Designing a minibinder against an XRE-family antidote protein

The target is a putative plasmid maintenance system antidote protein of the XRE family, from Thiocapsa.

Target sequence: MPIRDIAPVHPGEHLSEFLNELGIDPERAAADLRIPARRLDAVLAGAQGISADMALRLGRYFGTTPAFWMSLQSKYDLEQASDALSDEMNRIARVG

Starting binder sequence: SEKKILKAKLKVLDYFYDHGYYPDLDFLKSLFGSKSERRKKIFEEAIEEGYYDNEDIFKVMEELRKVAKEELKEMQ

Structure prediction before any mutation:
Amino acid sequence: MPIRDIAPVHPGEHLSEFLNELGIDPERAAADLRIPARRLDAVLAGAQGISADMALRLGRYFGTTPAFWMSLQSKYDLEQASDALSDEMNRIARVG
Amino acid sequence: SEKKILKAKLKVLDYFYDHGYYPDLDFLKSLFGSKSERRKKIFEEAIEEGYYDNEDIFKVMEELRKVAKEELKEMQ
Repeated sequence: MPIRDIAPVHPGEHLSEFLNELGIDPERAAADLRIPARRLDAVLAGAQGISADMALRLGRYFGTTPAFWMSLQSKYDLEQASDALSDEMNRIARVG
Repeated sequence: SEKKILKAKLKVLDYFYDHGYYPDLDFLKSLFGSKSERRKKIFEEAIEEGYYDNEDIFKVMEELRKVAKEELKEMQ
């Protein structure tokens, strides 16, 4: 696949970039966010998405909006679904 | 720090740019739109002009990158 593949990027990769830029290891971040380390690790690994609860914590922690994190998750979810459902979507007629 | 947060935001934008992702204006505004008058102006002009297709979003992303990099140089 080309290196500029449009494949969706899990929000955890973006979260990892924030931690890396700030020099904060995941164990420290989980403690600061007041969540279990395994929960943060699952998000960073792409095994779990960003819930609204997580988005609120991350917004507070990094000084972003919570909506930013929810938007990353929404974009990921839509792209994953779009890739899986493209033929089916072509079969849905516009109402009216 | 504010500088490091802006660097992280730029990395998100660069990733989208490099991988051909064209997020909508609401997403870009959620990432960049709250603290800088220069960046706020970019969004106001884009909304006023009706910039919503991928070519328009690409121009907004380019302008955001330029302004954010200038702002990083000015931060102490």

All structures and binding changes described here are computational predictions, not experimental observations.

1. Q: What does A8L + D18E + F27L do to the starting binder, which is the first incumbent? A: It makes binding less likely, by the model, and no reliable pose emerges. In the incumbent's first helix, Ala8 lies against target Phe18 and Glu21, while Asp18 has no lasting contact. Binder Phe27, in the second helix, rests on target Phe68, Ser71 and Leu72. Leucine may crowd position 8 or cover too little surface at 27, but the swaps cannot be judged separately.

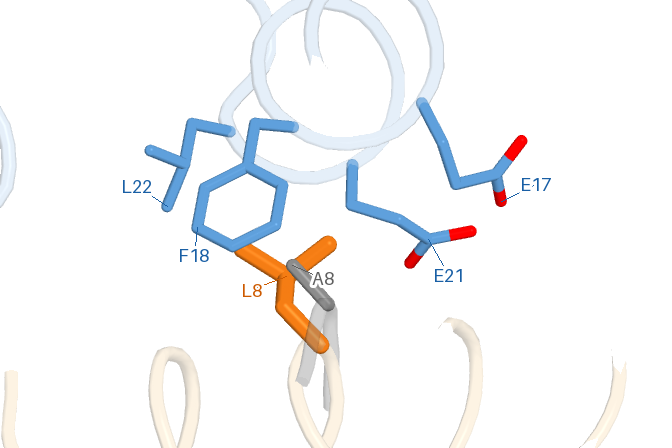
A8L beside target Glu17, Phe18, Glu21 and Leu22, with the old side chain gray, the new one orange and target residues blue. Each close-up shows one of several predicted models, with close polar atoms joined by dashes; the description keeps to bonds found in a majority of the models.

2. Q: How does K7R + A8G + Y21K fare? A: The model rates this variant less likely to bind and cannot place it with confidence. In the incumbent, Lys7 leans on target Glu21, and the loop residue Tyr21 on target Lys75. Arginine keeps the charge at 7, but glycine removes Ala8's methyl group and can loosen a helix, and lysine at 21 could repel target Lys75. Any of these might contribute.

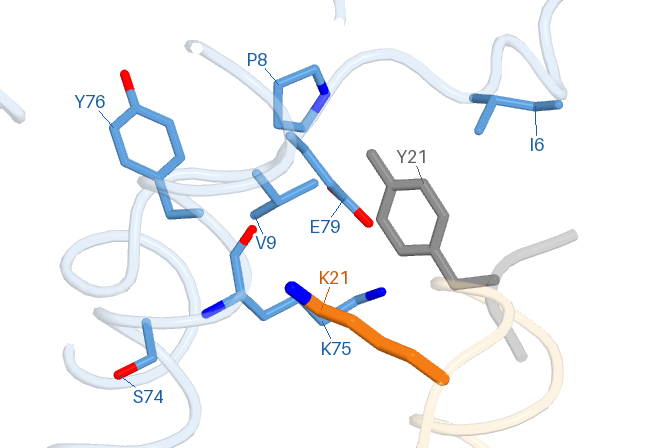
Y21K, with the variant laid onto the earlier design's pose, near target Ile6, Lys75 and Glu79.

3. Q: What comes of I5L + F27I + L31F, spanning the first two helices? A: The predicted chance of binding is about the same, so the incumbent stays. Binder position 5 moves from target Leu22 and Phe62 to Phe18. Ile27 only grazes target Ala67 and Ser71, giving up the old ring's packing, while Phe31 keeps target Phe68 and adds Phe18 and Thr64. The larger side chain at 31 may offset the smaller one at 27.

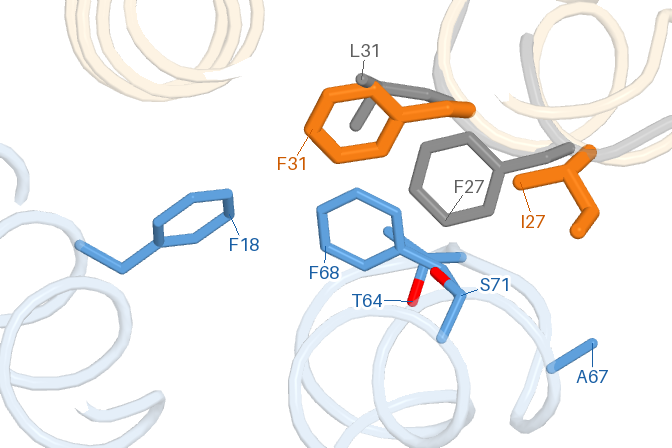
F27I and L31F, with the old binder laid onto the new pose, among target Phe18, Thr64, Ala67, Phe68 and Ser71.

4. Q: What happens with V12T, in the first helix? A: By the model, binding is about as likely as before, and the swap is not kept. Binder Val12 sits against target Phe18 and Phe68, whereas threonine holds only Phe68. Threonine has nearly the same branched shape, which may explain why its polar hydroxyl is tolerated beside these rings.

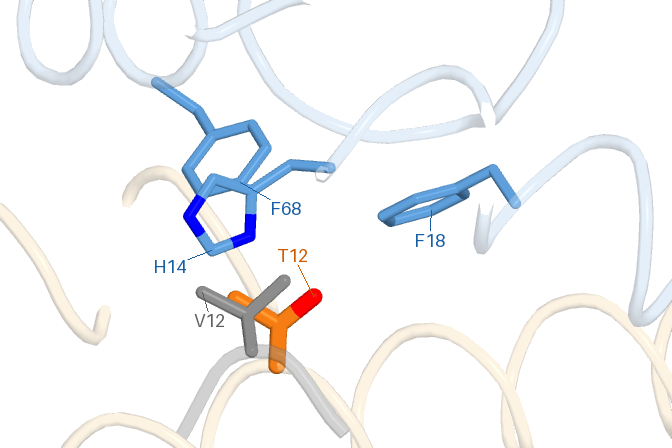
V12T next to target His14, Phe18 and Phe68.

5. Q: And V12A, at the same position? A: Binding becomes less likely, by the model, with no dependable pose. Alanine lacks the branches with which binder Val12 reaches target Phe18 and Phe68. Taken with the threonine result, this suggests that filling the space matters more than being entirely nonpolar.

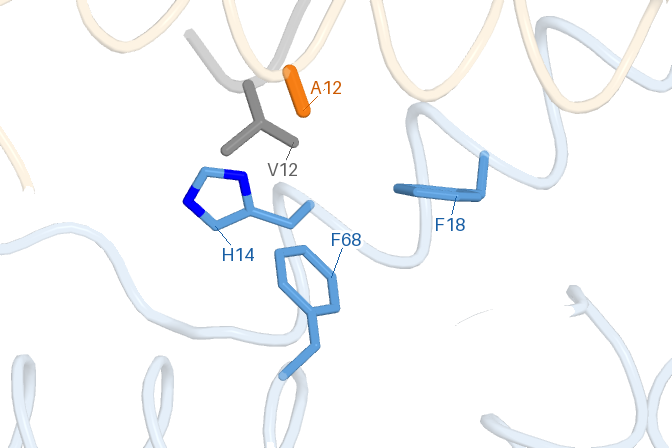
V12A next to target His14, Phe18 and Phe68.

6. Q: What is the effect of A8M alone? A: The binder is predicted to be less likely to bind, and its placement becomes uncertain. Binder Ala8 fits against target Phe18 and Glu21 with just a methyl group. Methionine is flexible but much longer, so a reasonable inference is that the helix lies too close to the target here to admit it.

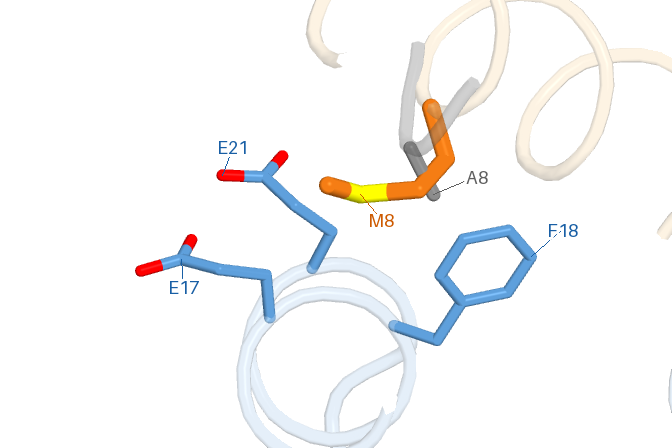
A8M facing target Glu17, Phe18 and Glu21.

7. Q: How does G33A, in the loop after the second helix, turn out? A: The model finds it more likely to bind, and it becomes the incumbent. Neither glycine nor alanine at 33 touches the target steadily. Elsewhere, binder Lys9 gains a hydrogen bond to the backbone of target Gly63, and binder Tyr15 bonds to the backbone of target Ala7 and Val9. Alanine restricts a chain more than glycine does, so it may help indirectly by steadying the loop.

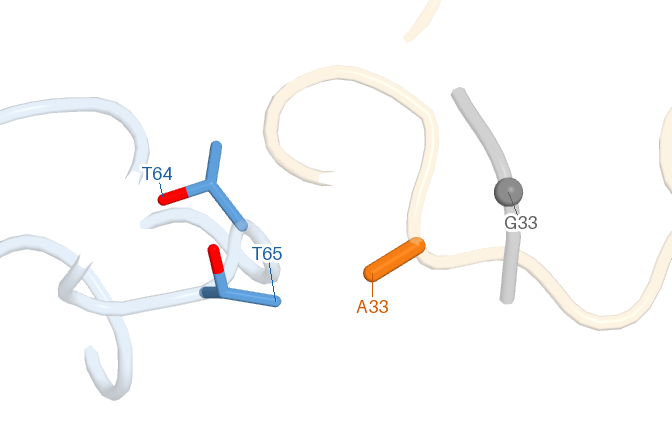
G33A, with the old binder laid onto the new pose, near target Thr64 and Thr65.

8. Q: What follows from H19N + A33G + E62L? A: This combination is less likely to bind, by the model, and yields no trustworthy pose. In the incumbent, His19 of the first helix rests on target Ile6, while Ala33 and the fourth helix's Glu62 make no steady contact. Undoing the previous step is a plausible cause, although losing the histidine ring or putting a greasy leucine at 62 could also matter.

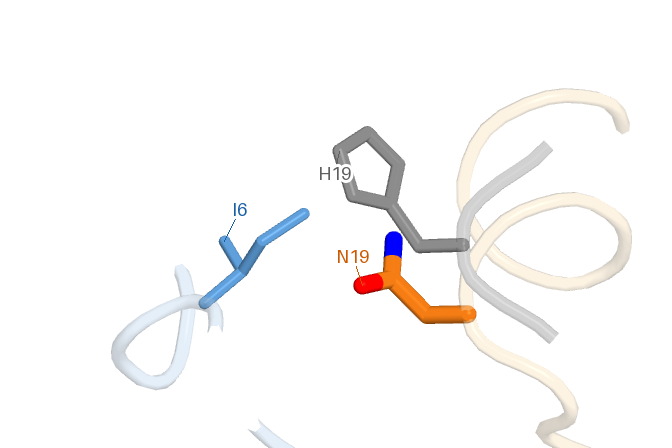
H19N beside target Ile6.

9. Q: What does I5L do on its own? A: It lowers the modelled likelihood of binding, and the pose is left unresolved. Binder Ile5 nestles against target Leu22 and Phe62, and leucine, though equal in size, branches at a different carbon. Shape may therefore count here. The same swap was part of neutral step 3, but with two other swaps and before G33A, so its effect may depend on context.

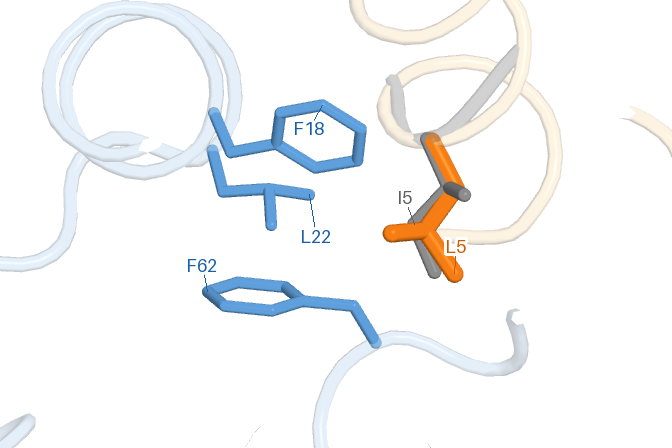
I5L among target Phe18, Leu22 and Phe62.

10. Q: Where does S30G + K35G + D56E lead? A: To a design more likely to bind, by the model, and all three swaps are carried forward. In the second helix, Gly30 keeps the backbone-to-backbone hydrogen bond with target Thr65, but loses serine's further bond to Thr65 and its contact with target Phe68. Binder positions 35, in a loop, and 56, in the fourth helix, have no steady contact before or after. Binder Ala33 now meets target Thr64, while binder Ile5 leaves target Phe62. The glycines may let the loop settle differently, but no single swap can be credited.

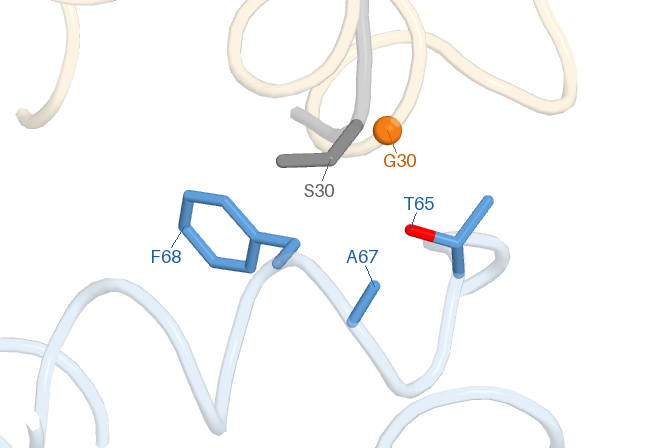
S30G near target Thr65, Ala67 and Phe68.

11. Q: How does the first helix take A8I + K11T + Y15G? A: The model judges the variant far less likely to bind and finds no convincing pose. Threonine cannot reproduce binder Lys11's salt bridges to target Glu17 and Glu21. Glycine removes binder Tyr15's packing on target Val9 and His14 and its bond to the Ala7 backbone. Isoleucine adds bulk where binder Ala8 meets target Phe18 and Glu21. Each is a plausible cost, but their shares are unknown.

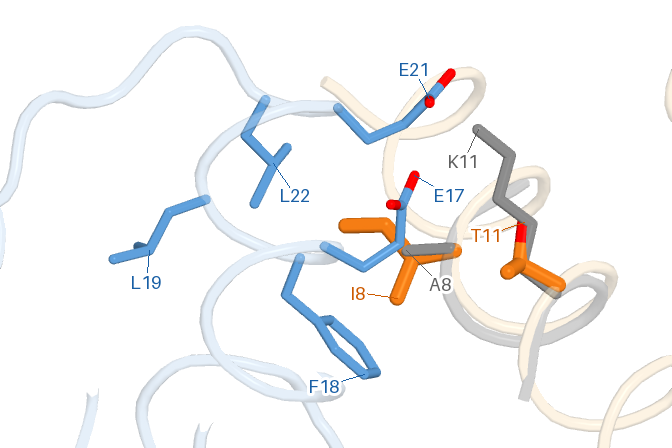
A8I and K11T, with the variant laid onto the earlier design's pose, facing target Glu17, Phe18, Glu21 and Leu22.

12. Q: What results from Y15F? A: Binding is far more likely, by the model, and this variant takes over as the incumbent. Removing the hydroxyl costs binder position 15 its hydrogen bond to the backbone of target Ala7. The ring still lies on target Val9 and His14, and now reaches target Ile6 too. This largely nonpolar patch seems to suit a plain ring, perhaps because a hydroxyl must shed water and constrains how the ring sits.

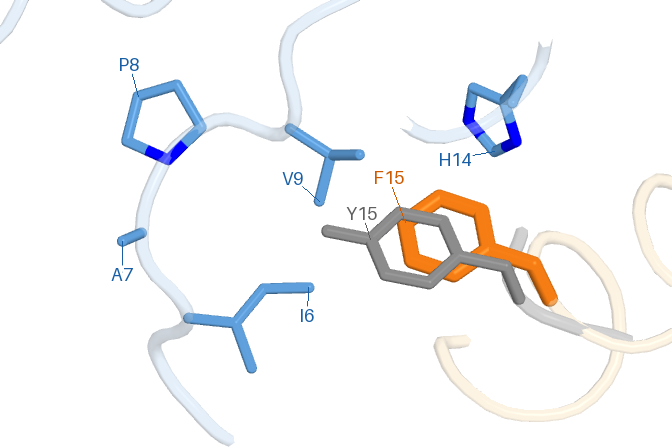
Y15F among target Ile6, Ala7, Pro8, Val9 and His14.

13. Q: What about D24S, in the loop before the second helix? A: The model sees essentially no change in the likelihood of binding, and the incumbent remains. Neither aspartate nor serine at binder position 24 makes a lasting contact with the target, which fits the finding that removing this charge matters little.

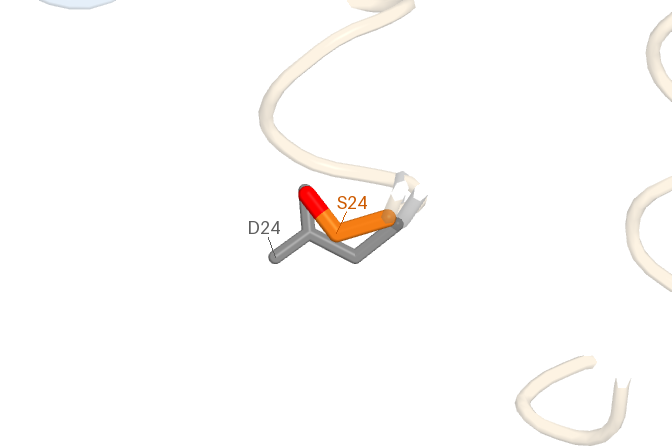
D24S, with no target residue close enough to be drawn.

14. Q: How does H19R perform? A: It is less likely to bind, according to the model. Binder His19 packs against target Ile6, whereas arginine merely brushes target Arg4 and Asp5. Binder Phe15 loses its hold on target Ile6 as well. A compact ring may suit this stretch of target loop better than a long, charged chain.

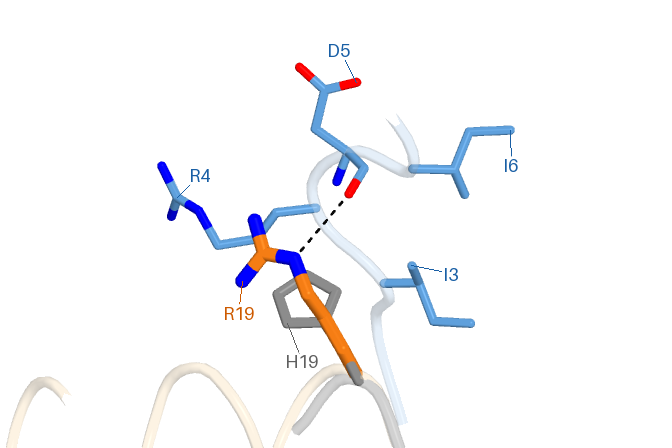
H19R near target Ile3, Arg4, Asp5 and Ile6.

15. Q: What does D14E + H19R + G20K give? A: A lower predicted chance of binding than the incumbent has. Binder positions 14, in the first helix, and 20, in the following loop, have no steady target contact either way. This time Arg19 does pack on target Ile6, so the contacts do not explain the decline. Losing Ile6 may thus not be arginine's only drawback, though replacing the loop's glycine could also be responsible.

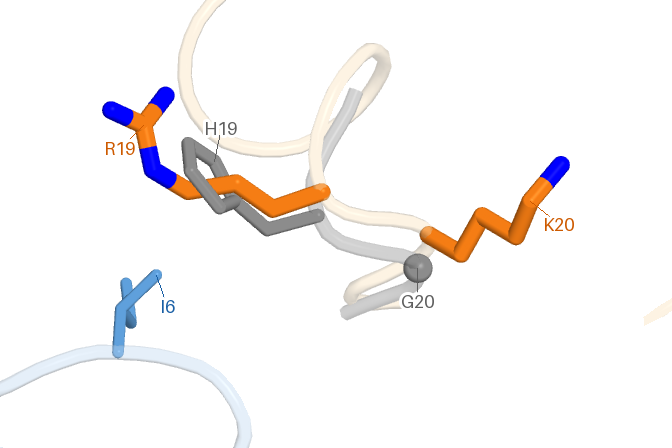
H19R and G20K near target Ile6.

16. Q: What is the outcome of L31I, in the second helix? A: By the model, the binder is far less likely to bind. Both side chains touch target Phe68, but the neighboring loop suffers: binder Ala33 loses target Thr64, and binder Ser34 loses its backbone hydrogen bond with target Gly63. Isoleucine branches right beside the backbone and may displace that loop. Phenylalanine, present here in neutral step 3, branches farther out, as leucine does.

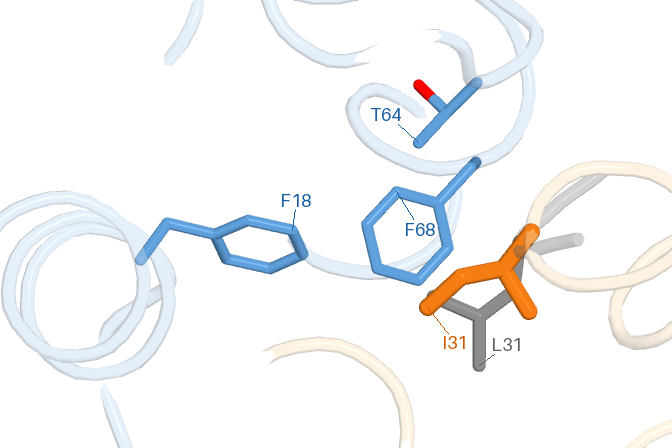
L31I beside target Phe18, Thr64 and Phe68.

17. Q: What does S1V do at the binder's N-terminus? A: The modelled likelihood of binding falls sharply. Serine and valine both make only glancing contact with target Leu22, so the interface offers no explanation. Serine often caps the start of a helix, which valine does poorly, but that reason is conjecture.

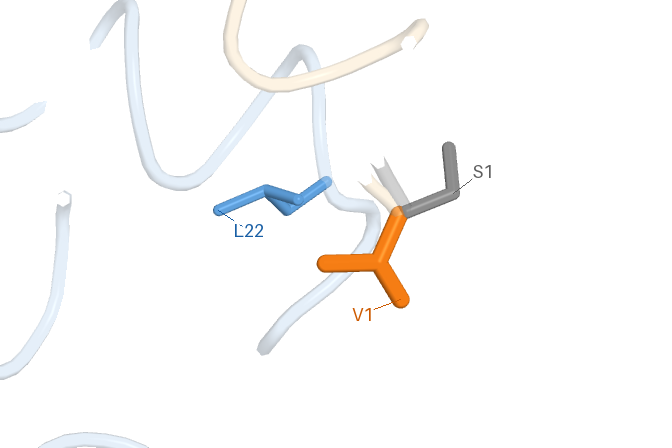
S1V near target Leu22.

18. Q: How does K4F + V12H + G30N compare with the incumbent? A: It is far less likely to bind, by the model. Binder Lys4 lies along target Glu21 and Leu22, while phenylalanine hardly reaches Leu22. His12 leaves target Phe68, hydrogen bonds to target His14, and packs on target His14, Glu17 and Phe18. Asn30 keeps the backbone bond to target Thr65, adds another bond to it, and touches target Thr65 and Phe68. New contacts also join binder Ala8 to target Leu22, Lys11 to target Glu21 and Phe15 to target Glu13, but packing is lost between binder Ile5 and target Leu22, Lys7 and target Glu21, and Lys11 and target Glu17. The first helix appears to shift, and added hydrogen bonds do not rescue the combination.

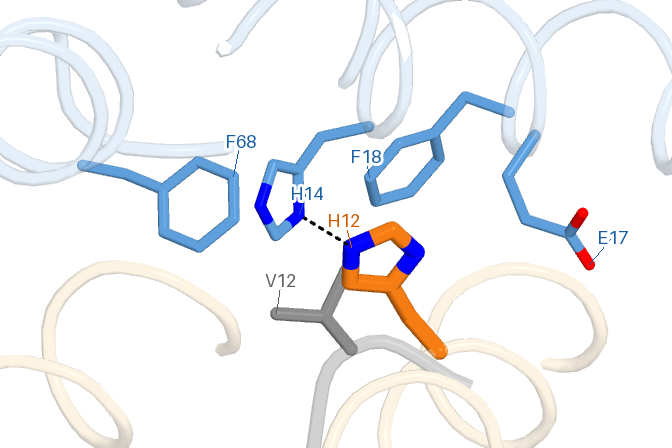
V12H among target His14, Glu17, Phe18 and Phe68.

The best design overall is the incumbent from step 12, carrying Y15F + S30G + G33A + K35G + D56E. The model places it confidently and rates it far more likely to bind than the starting binder.

Final binder sequence: SEKKILKAKLKVLDFFYDHGYYPDLDFLKGLFASGSERRKKIFEEAIEEGYYDNEEIFKVMEELRKVAKEELKEMQ

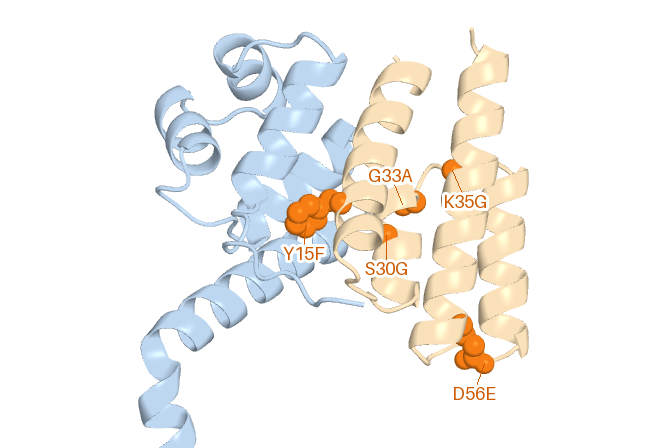
The whole final complex, with the target pale blue, the binder pale orange and side chains that differ from the start as orange spheres.

What does this target want from a binder? The predictions favor a closely fitted nonpolar face over target Phe18, Leu22 and Phe68: isoleucine at binder position 5, a small alanine at 8, a valine-sized side chain at 12 and leucine at 31. Target Ile6, Val9 and His14 are best met by phenylalanine at 15, with His19 also on Ile6. Binder Phe16, Tyr21 and Phe27 extend the aromatic cover across target Phe68, Ser71, Leu72 and Lys75, though none was tested alone.

Around this core, the favored design keeps binder Lys4 and Lys7 against target Glu21, Lys11 paired with target Glu17 and Glu21, and Lys9 bonded to the backbone of target Gly63. Binder Gly30, Ala33 and Ser34 follow the target loop from Gly63 to Thr65, largely through backbone hydrogen bonds.

The predictions argue against methionine, and probably other bulky residues, at binder position 8, and against alanine at 12, arginine at 19, isoleucine at 31, valine at 1 and a lone switch to leucine at 5. Overall, they favor a good fit over extra hydrogen bonds.